Design review of a minibinder against an Activator of Hsp90 ATPase homologue domain

The site on this target, an Activator of Hsp90 ATPase homologue 1/2-like C-terminal domain-containing protein, posed a problem of mixed chemistry. Aromatic and aliphatic side chains shared the surface with histidines, lysines and an aspartate, so a binder had to cover greasy patches without stranding polar groups away from water or a partner.

Target sequence: MNQNLILKKNISIQAPIAKVWNGLIDPEIIKLYLYGTQTISDWKEGSSIVFTGVWEGKEYKDHGTILKLEKEKIFRYNYWSRFSGVPDIPENYSILTFELKSEGIFTSLSLTQENFPNQTSYEHSDGGWDHALKILKDLLEK

Starting binder, 66 residues: QVKFNAEQKALVDEAKKEFRAFKKEKAKKGPSIYDIFDFMGKAMDRLIPLMDIEQLAEVIKQVQAQ

Modelled complex:
Amino acid sequence: MNQNLILKKNISIQAPIAKVWNGLIDPEIIKLYLYGTQTISDWKEGSSIVFTGVWEGKEYKDHGTILKLEKEKIFRYNYWSRFSGVPDIPENYSILTFELKSEGIFTSLSLTQENFPNQTSYEHSDGGWDHALKILKDLLEK
Amino acid sequence: QVKFNAEQKALVDEAKKEFRAFKKEKAKKGPSIYDIFDFMGKAMDRLIPLMDIEQLAEVIKQVQAQ
């Protein structure tokens, strides 16, 4: 399906690692760099994670499961969207992994996303994460 | 109540107008969630230096209600 399409982004944020971590898991901050998307989860490994919003007057829900959640180190979840063009079955979920590392006054943030359902989803995520990560960096450095 | 000064309100009003035009441009297929991300990212670049977090959240809410 995804033809080994793997998205990787790395940014350096001049902020403490605790603040950067909070930016990844605080739904009010997530809403800002995911443009109004509401994030709902119990924030535990194995818990569901739901991304919801309104498009053309209709509510949408994308969902997945938190696969790893180690404070200030790694946040990984799988993800399926009804807009992906593929059925909601486990092999069609993409996987997002955020990793943090403290580097002096900077925090290194690495994002990997894999198992894309198609080339179009990869290209959109590639550009979309460039914008989202820039927004997140700017917010955390304010 | 989230409040905006005159400069901020003008930027909010402009963002609302731009979002309506963006939706009209995409009407044939409708914008994907990724199209929305691209639009909102560009809009937010102008707003982040001028607003706090509560104001930015309110702008997103008002723009997406258009």

Every binding verdict, like every structure, came from prediction rather than measurement.

At the start, the binder's second helix supplied most of the interface, running from target W55 and Y60 past Y35 to I135 and D138. Its third helix lay against target L32 and Y35. All replacements were made in the binder, and each variant was built from and compared with the reference, meaning the best design up to that point.

1. The variant carrying D38->S and I48->Q was predicted to perform about on par with the starting reference. In helix 2, binder S38 gave up the aspartate's hydrogen bond to target H131 and rested against H124. Binder I48 had packed against target I135 and D138, with a backbone hydrogen bond to K142. The glutamine lost that bond but kept target I135, reached K134 and hydrogen-bonded to D138. Binder F19 and I33 also picked up target W55 and S81, respectively. Gains and losses may have cancelled, and the reference stayed.

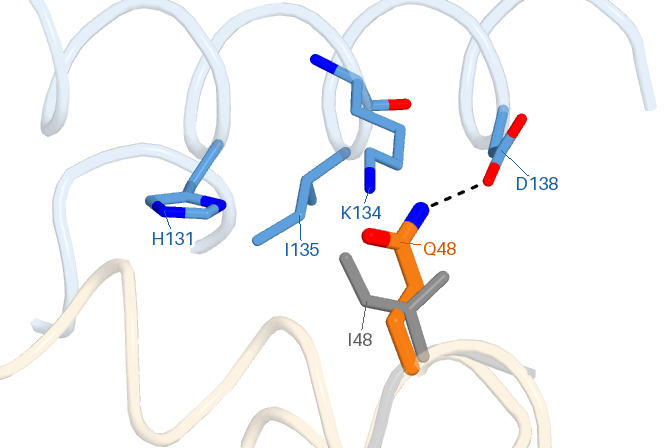
I48->Q near target H131, K134, I135 and D138, with the old binder laid onto the new pose, the old side chain gray, the new one orange and target residues blue. Only one of the repeated predictions is pictured each time, with dashes for its possible hydrogen bonds; only those that persist from model to model count as bonds in the text.

2. Following I33->E and I60->E, predicted affinity decreased relative to the reference. Binder I33, in helix 2, had lain against target Y60, and binder I60, in helix 3, against target L32 and Y35. The variant could not be placed reliably on the target. Burying carboxylates on these nonpolar patches was probably costly, although neither replacement was tested alone.

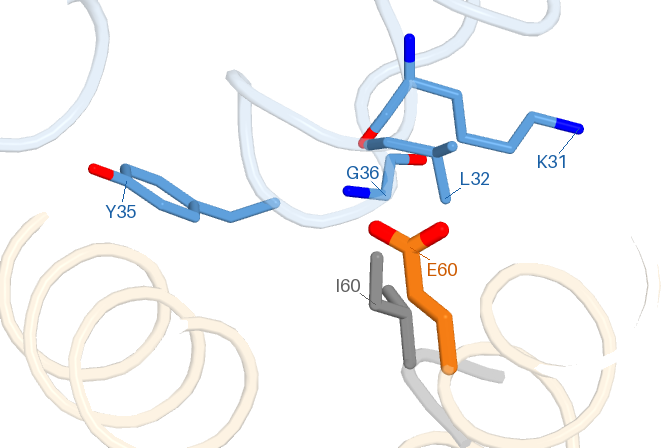
I60->E beside target K31, L32, Y35 and G36.

3. The bottom line on D38->S alone was essentially unaffected predicted binding. The hydrogen bond to target H131 disappeared, and the serine found no lasting partner. That bond apparently contributed little, as is common when water can satisfy both groups. The starting design remained the reference.

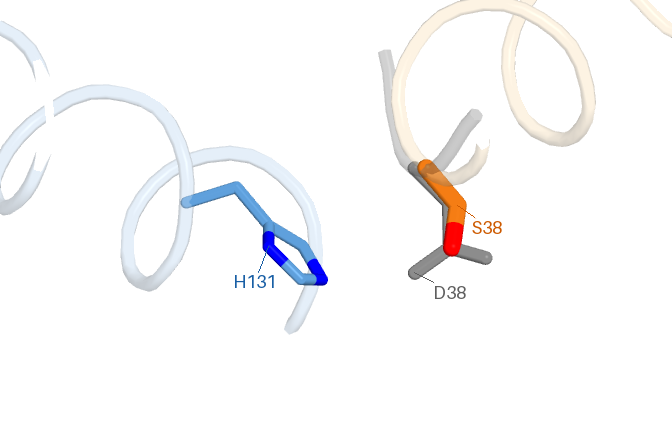
D38->S with target H131.

4. Where P31->L and F37->N were made, the binder's computed affinity climbed. In the loop before helix 2, the proline had rested on target W55, which the leucine only grazed. Within that helix, the phenylalanine had contacted target L34 and Y35, while the smaller, polar asparagine kept only Y35. Binder I33 and Y34 both gained packing with target F83, suggesting that the helix had settled more favorably. Neither replacement could be credited separately, and both entered the new reference.

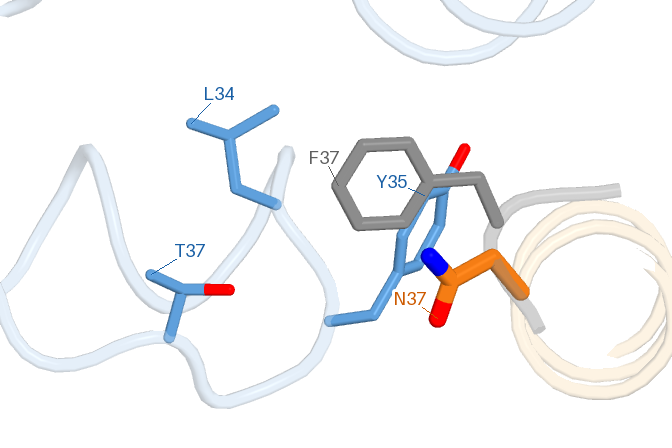
F37->N beside target L34, Y35 and T37.

5. Calculations indicated that I48->Y strongly disfavored complex formation. The isoleucine had fitted against target I135 and D138 and made a backbone hydrogen bond to K142, whereas the tyrosine variant had no dependable bound arrangement. Since flexible glutamine had been tolerated here, the bulky, rigid ring seemed a likelier cause than polarity.

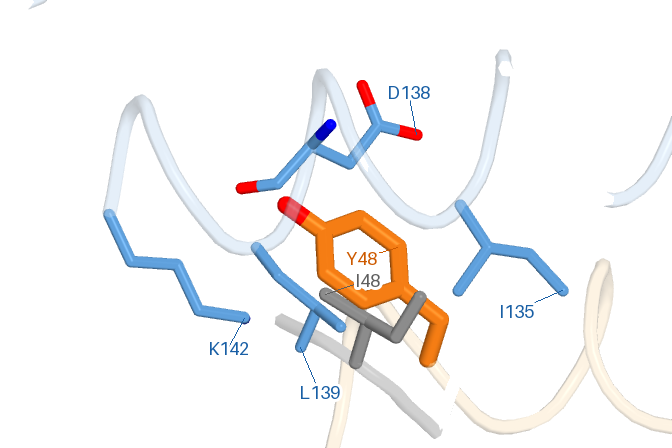
I48->Y among target I135, D138, L139 and K142.

6. Against the target, the variant with G41->M and M44->A was predicted to perform far worse than the reference. In helix 2, the glycine had just brushed target Y35, H131 and I135, and the methionine had packed against target I135. No trustworthy complex emerged. A long side chain at binder position 41 may have held the helix off the surface, the alanine may have left a cavity, or both.

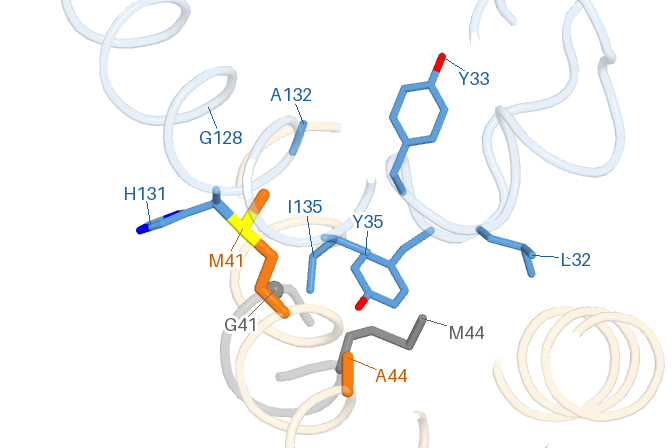
G41->M and M44->A with nearby target residues including L32, Y35, H131 and I135.

7. Modelled affinity for the target decreased following L31->V. The valine packed against target W55, which the leucine in this binder loop had scarcely reached, so the contacts did not explain the loss. Branching close to the backbone may have restricted the loop unfavorably. The leucine stayed.

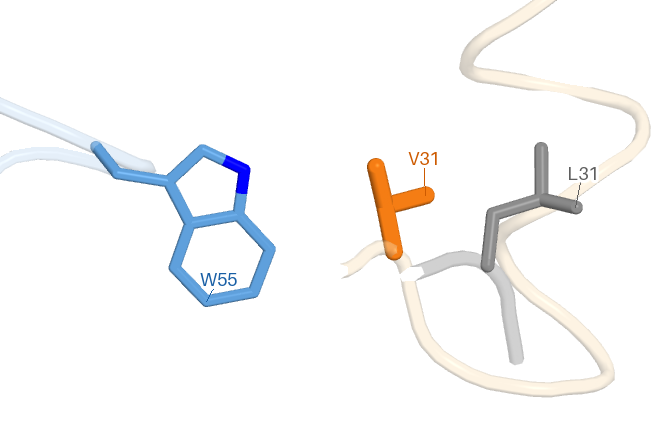
L31->V next to target W55.

8. For I33->M with I48->W, the prediction was much poorer binding. Binder I33 had nestled among target W55, Y60 and F83, while binder I48 had held the far end of helix 2 against target I135 and D138. With both changed, the binder's placement became uncertain. The tryptophan plausibly repeated the difficulty of tyrosine in variant 5, which left the methionine's share unknown.

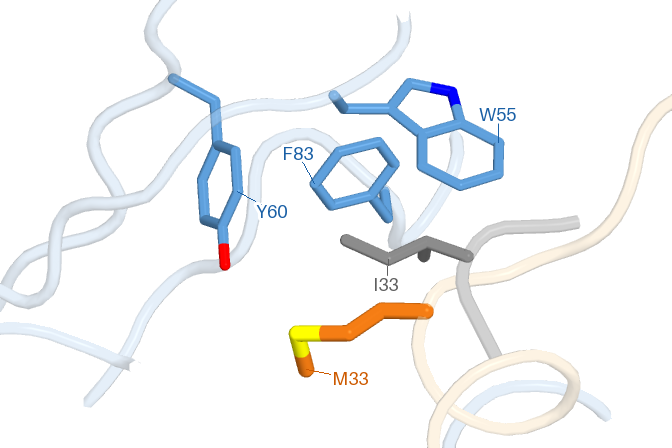
I33->M near target W55, Y60 and F83, with the variant laid onto the earlier design's pose.

9. With K26->F and Q64->L in place, predicted affinity slipped. Binder position 26, in helix 1, made no persistent target contact with either side chain. In helix 3, binder Q64 had hydrogen-bonded to the backbone of target Y35. A leucine side chain cannot do that, and this one merely skimmed target Y35 and G36. Binder I33 also lost target Y60. The missing hydrogen bond was a reasonable suspect, though the phenylalanine could not be excluded.

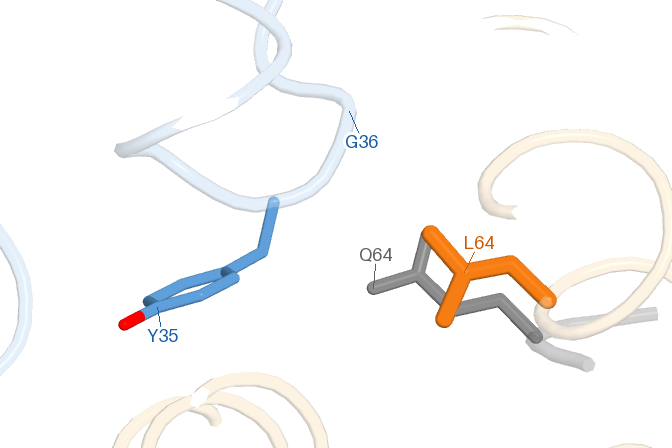
Q64->L beside target Y35 and G36.

10. In the calculations, I33->Y with A57->V heavily disfavored the complex. Binder I33 had occupied the cluster of target W55, Y60 and F83, and binder A57, in helix 3, had lightly touched target L32. The variant gave no convincing binding mode. Both replacements added bulk, so crowding at either position could have been responsible.

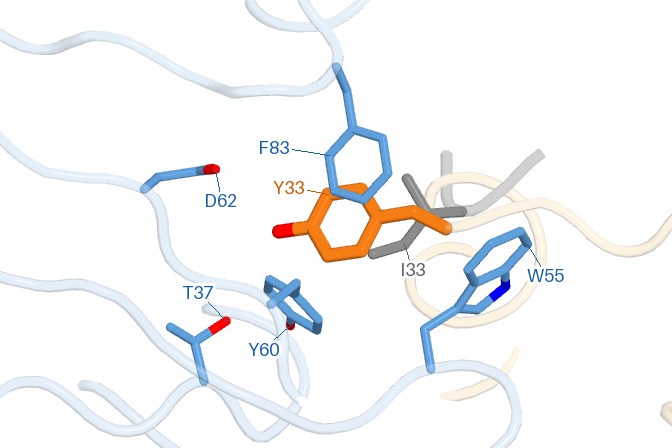
I33->Y among target T37, W55, Y60, D62 and F83.

11. The I53->N variant was predicted to perform far better than the reference, and took its place. This helix 3 position lay against target L32 both before and after, so the contacts offered no clear explanation. Possibly a small amide suited a partly exposed spot near target K142 better than a branched hydrocarbon did.

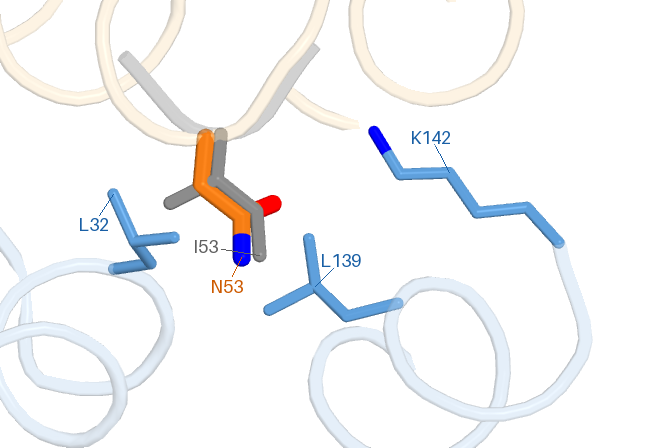
I53->N near target L32, L139 and K142.

12. After A15->L, computed affinity increased, and the variant became the reference. Neither side chain at this helix 1 position engaged the target steadily. Any benefit was presumably indirect, perhaps through the larger leucine firming up the packing between the binder's own helices.

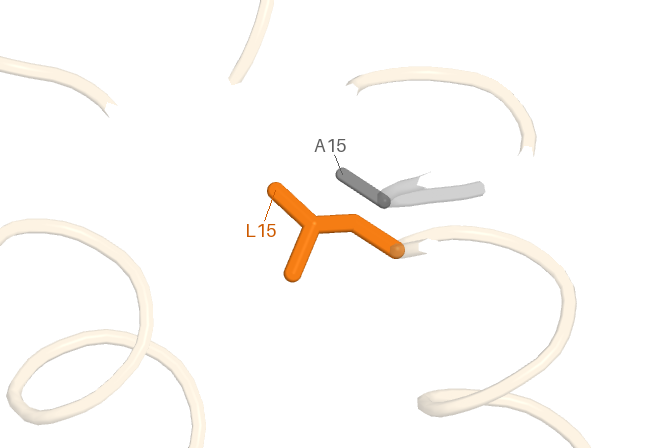
A15->L, with no target residue close enough to be drawn.

13. The verdict on I48->H with M51->V was far poorer predicted binding. In the reference, binder I48 packed against target I135, D138, L139 and K142. The histidine kept the first two and hydrogen-bonded to D138, but lost L139 and both the packing and the backbone bond with K142. Binder loop position 51 retained its own backbone bond to target K142. Elsewhere, binder D45 took over from D38 and K42 at target H131 and eased away from target D138, while binder M40 gained target Y35. A ring at position 48 again looked unsuitable, though the valine may have contributed.

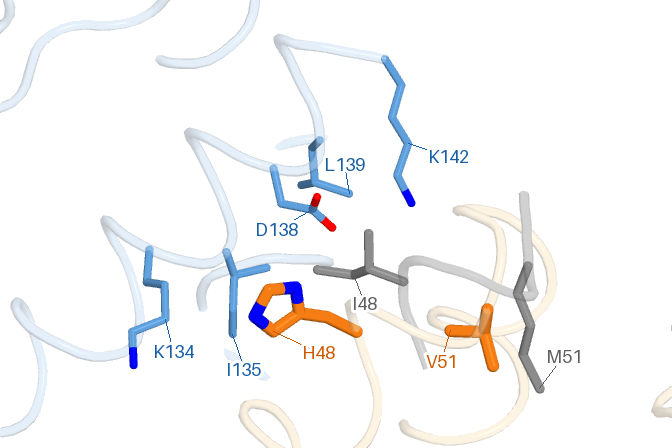
I48->H and M51->V with target K134, I135, D138, L139 and K142.

14. Where D45->T was made, expected affinity was roughly preserved. This helix 2 aspartate had formed a salt bridge with target K134 while sitting near the like charge of target D138. The neutral threonine made no stable contact, so an attraction and a repulsion were probably removed together. The reference kept D45.

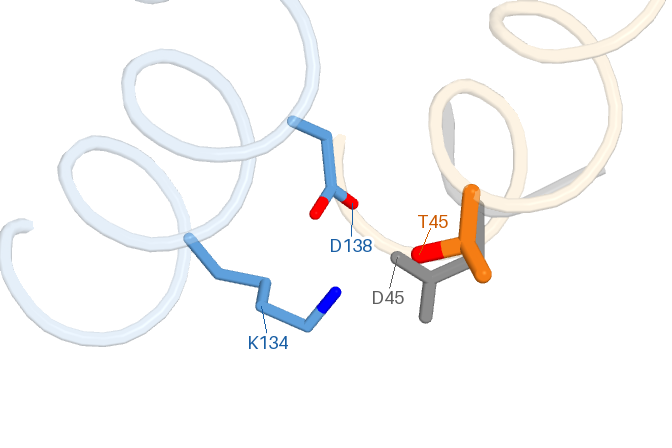
D45->T beside target K134 and D138.

15. Calculations indicated that L47->A favored complex formation, and it was carried forward. Neither residue at this helix 2 position had a consistent target partner, but contacts changed around it. Binder M40 gained target Y35, binder M44 gained target L32, and binder G41 formed a backbone hydrogen bond to target H131. Meanwhile, binder L31, Y34 and D38 let go of target W55, F83 and H131, respectively. The smaller side chain may have allowed the middle of the helix to seat more closely.

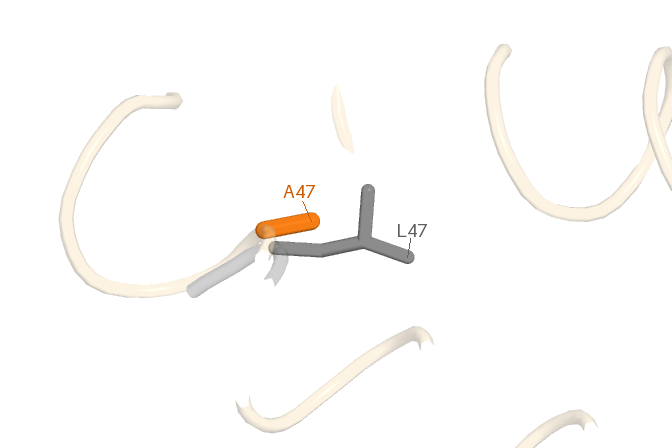
L47->A, with no target residue near enough to be shown.

16. Against the target, the I33->T variant was predicted to perform far worse than the reference. The threonine kept target W55 and reached H124, but lost the isoleucine's contacts with Y60 and F83. Further along, binder Y34, G41 and M44 lost their hold on target H124, H131 and L32, respectively. Threonine shares isoleucine's branching but is shorter and polar, and it probably filled the aromatic cluster too poorly to keep helix 2 seated.

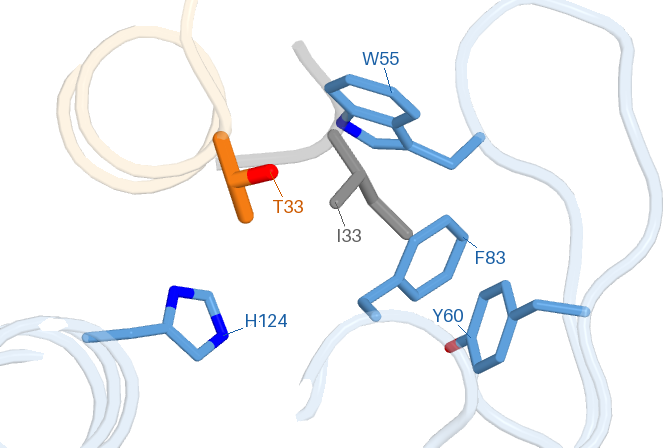
I33->T among target W55, Y60, F83 and H124.

The best design overall was variant 15, which carried A15->L, P31->L, F37->N, L47->A and I53->N. It was predicted to bind far better than the starting design, and its interface was modelled with confidence.

Final sequence: QVKFNAEQKALVDELKKEFRAFKKEKAKKGLSIYDINDFMGKAMDRAIPLMDNEQLAEVIKQVQAQ

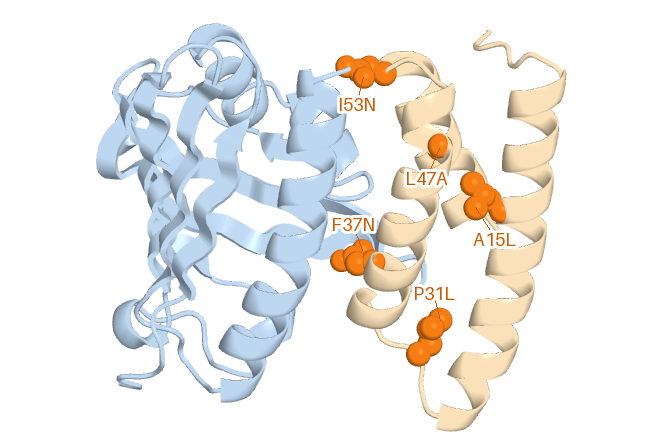
The whole final complex, with the target pale blue, the binder pale orange and the side chains that differ from the start as orange spheres.

The predictions favored a binder whose second helix was held by an isoleucine near each end: I33 against target W55, Y60 and F83, and I48 against target I135, D138, L139 and K142. Between them, the best design placed binder G41 close to target H131 and spread the flexible, nonpolar M40 and M44 over target L32, Y35 and I135. Helix 3 added a hydrophobic I60 and a Q64 amide that bonded to the target backbone, although G41, M44, I60 and Q64 were only changed in paired replacements and M40 was never varied. The predictions also preferred asparagine at binder position 53, the combination of L31 and N37, and, away from the interface, L15 and A47. The binder's acidic side chains at 38 and 45 appeared dispensable when tested.

The clearest things to avoid in the binder were threonine at 33, tyrosine at 48 and, less severely, valine at 31. Paired replacements also argued, with less certainty, against other rings at 48, methionine or tyrosine at 33, negative charge at 33 or 60, added bulk at 41 or 57, a shortened side chain at 44 and loss of the amide at 64.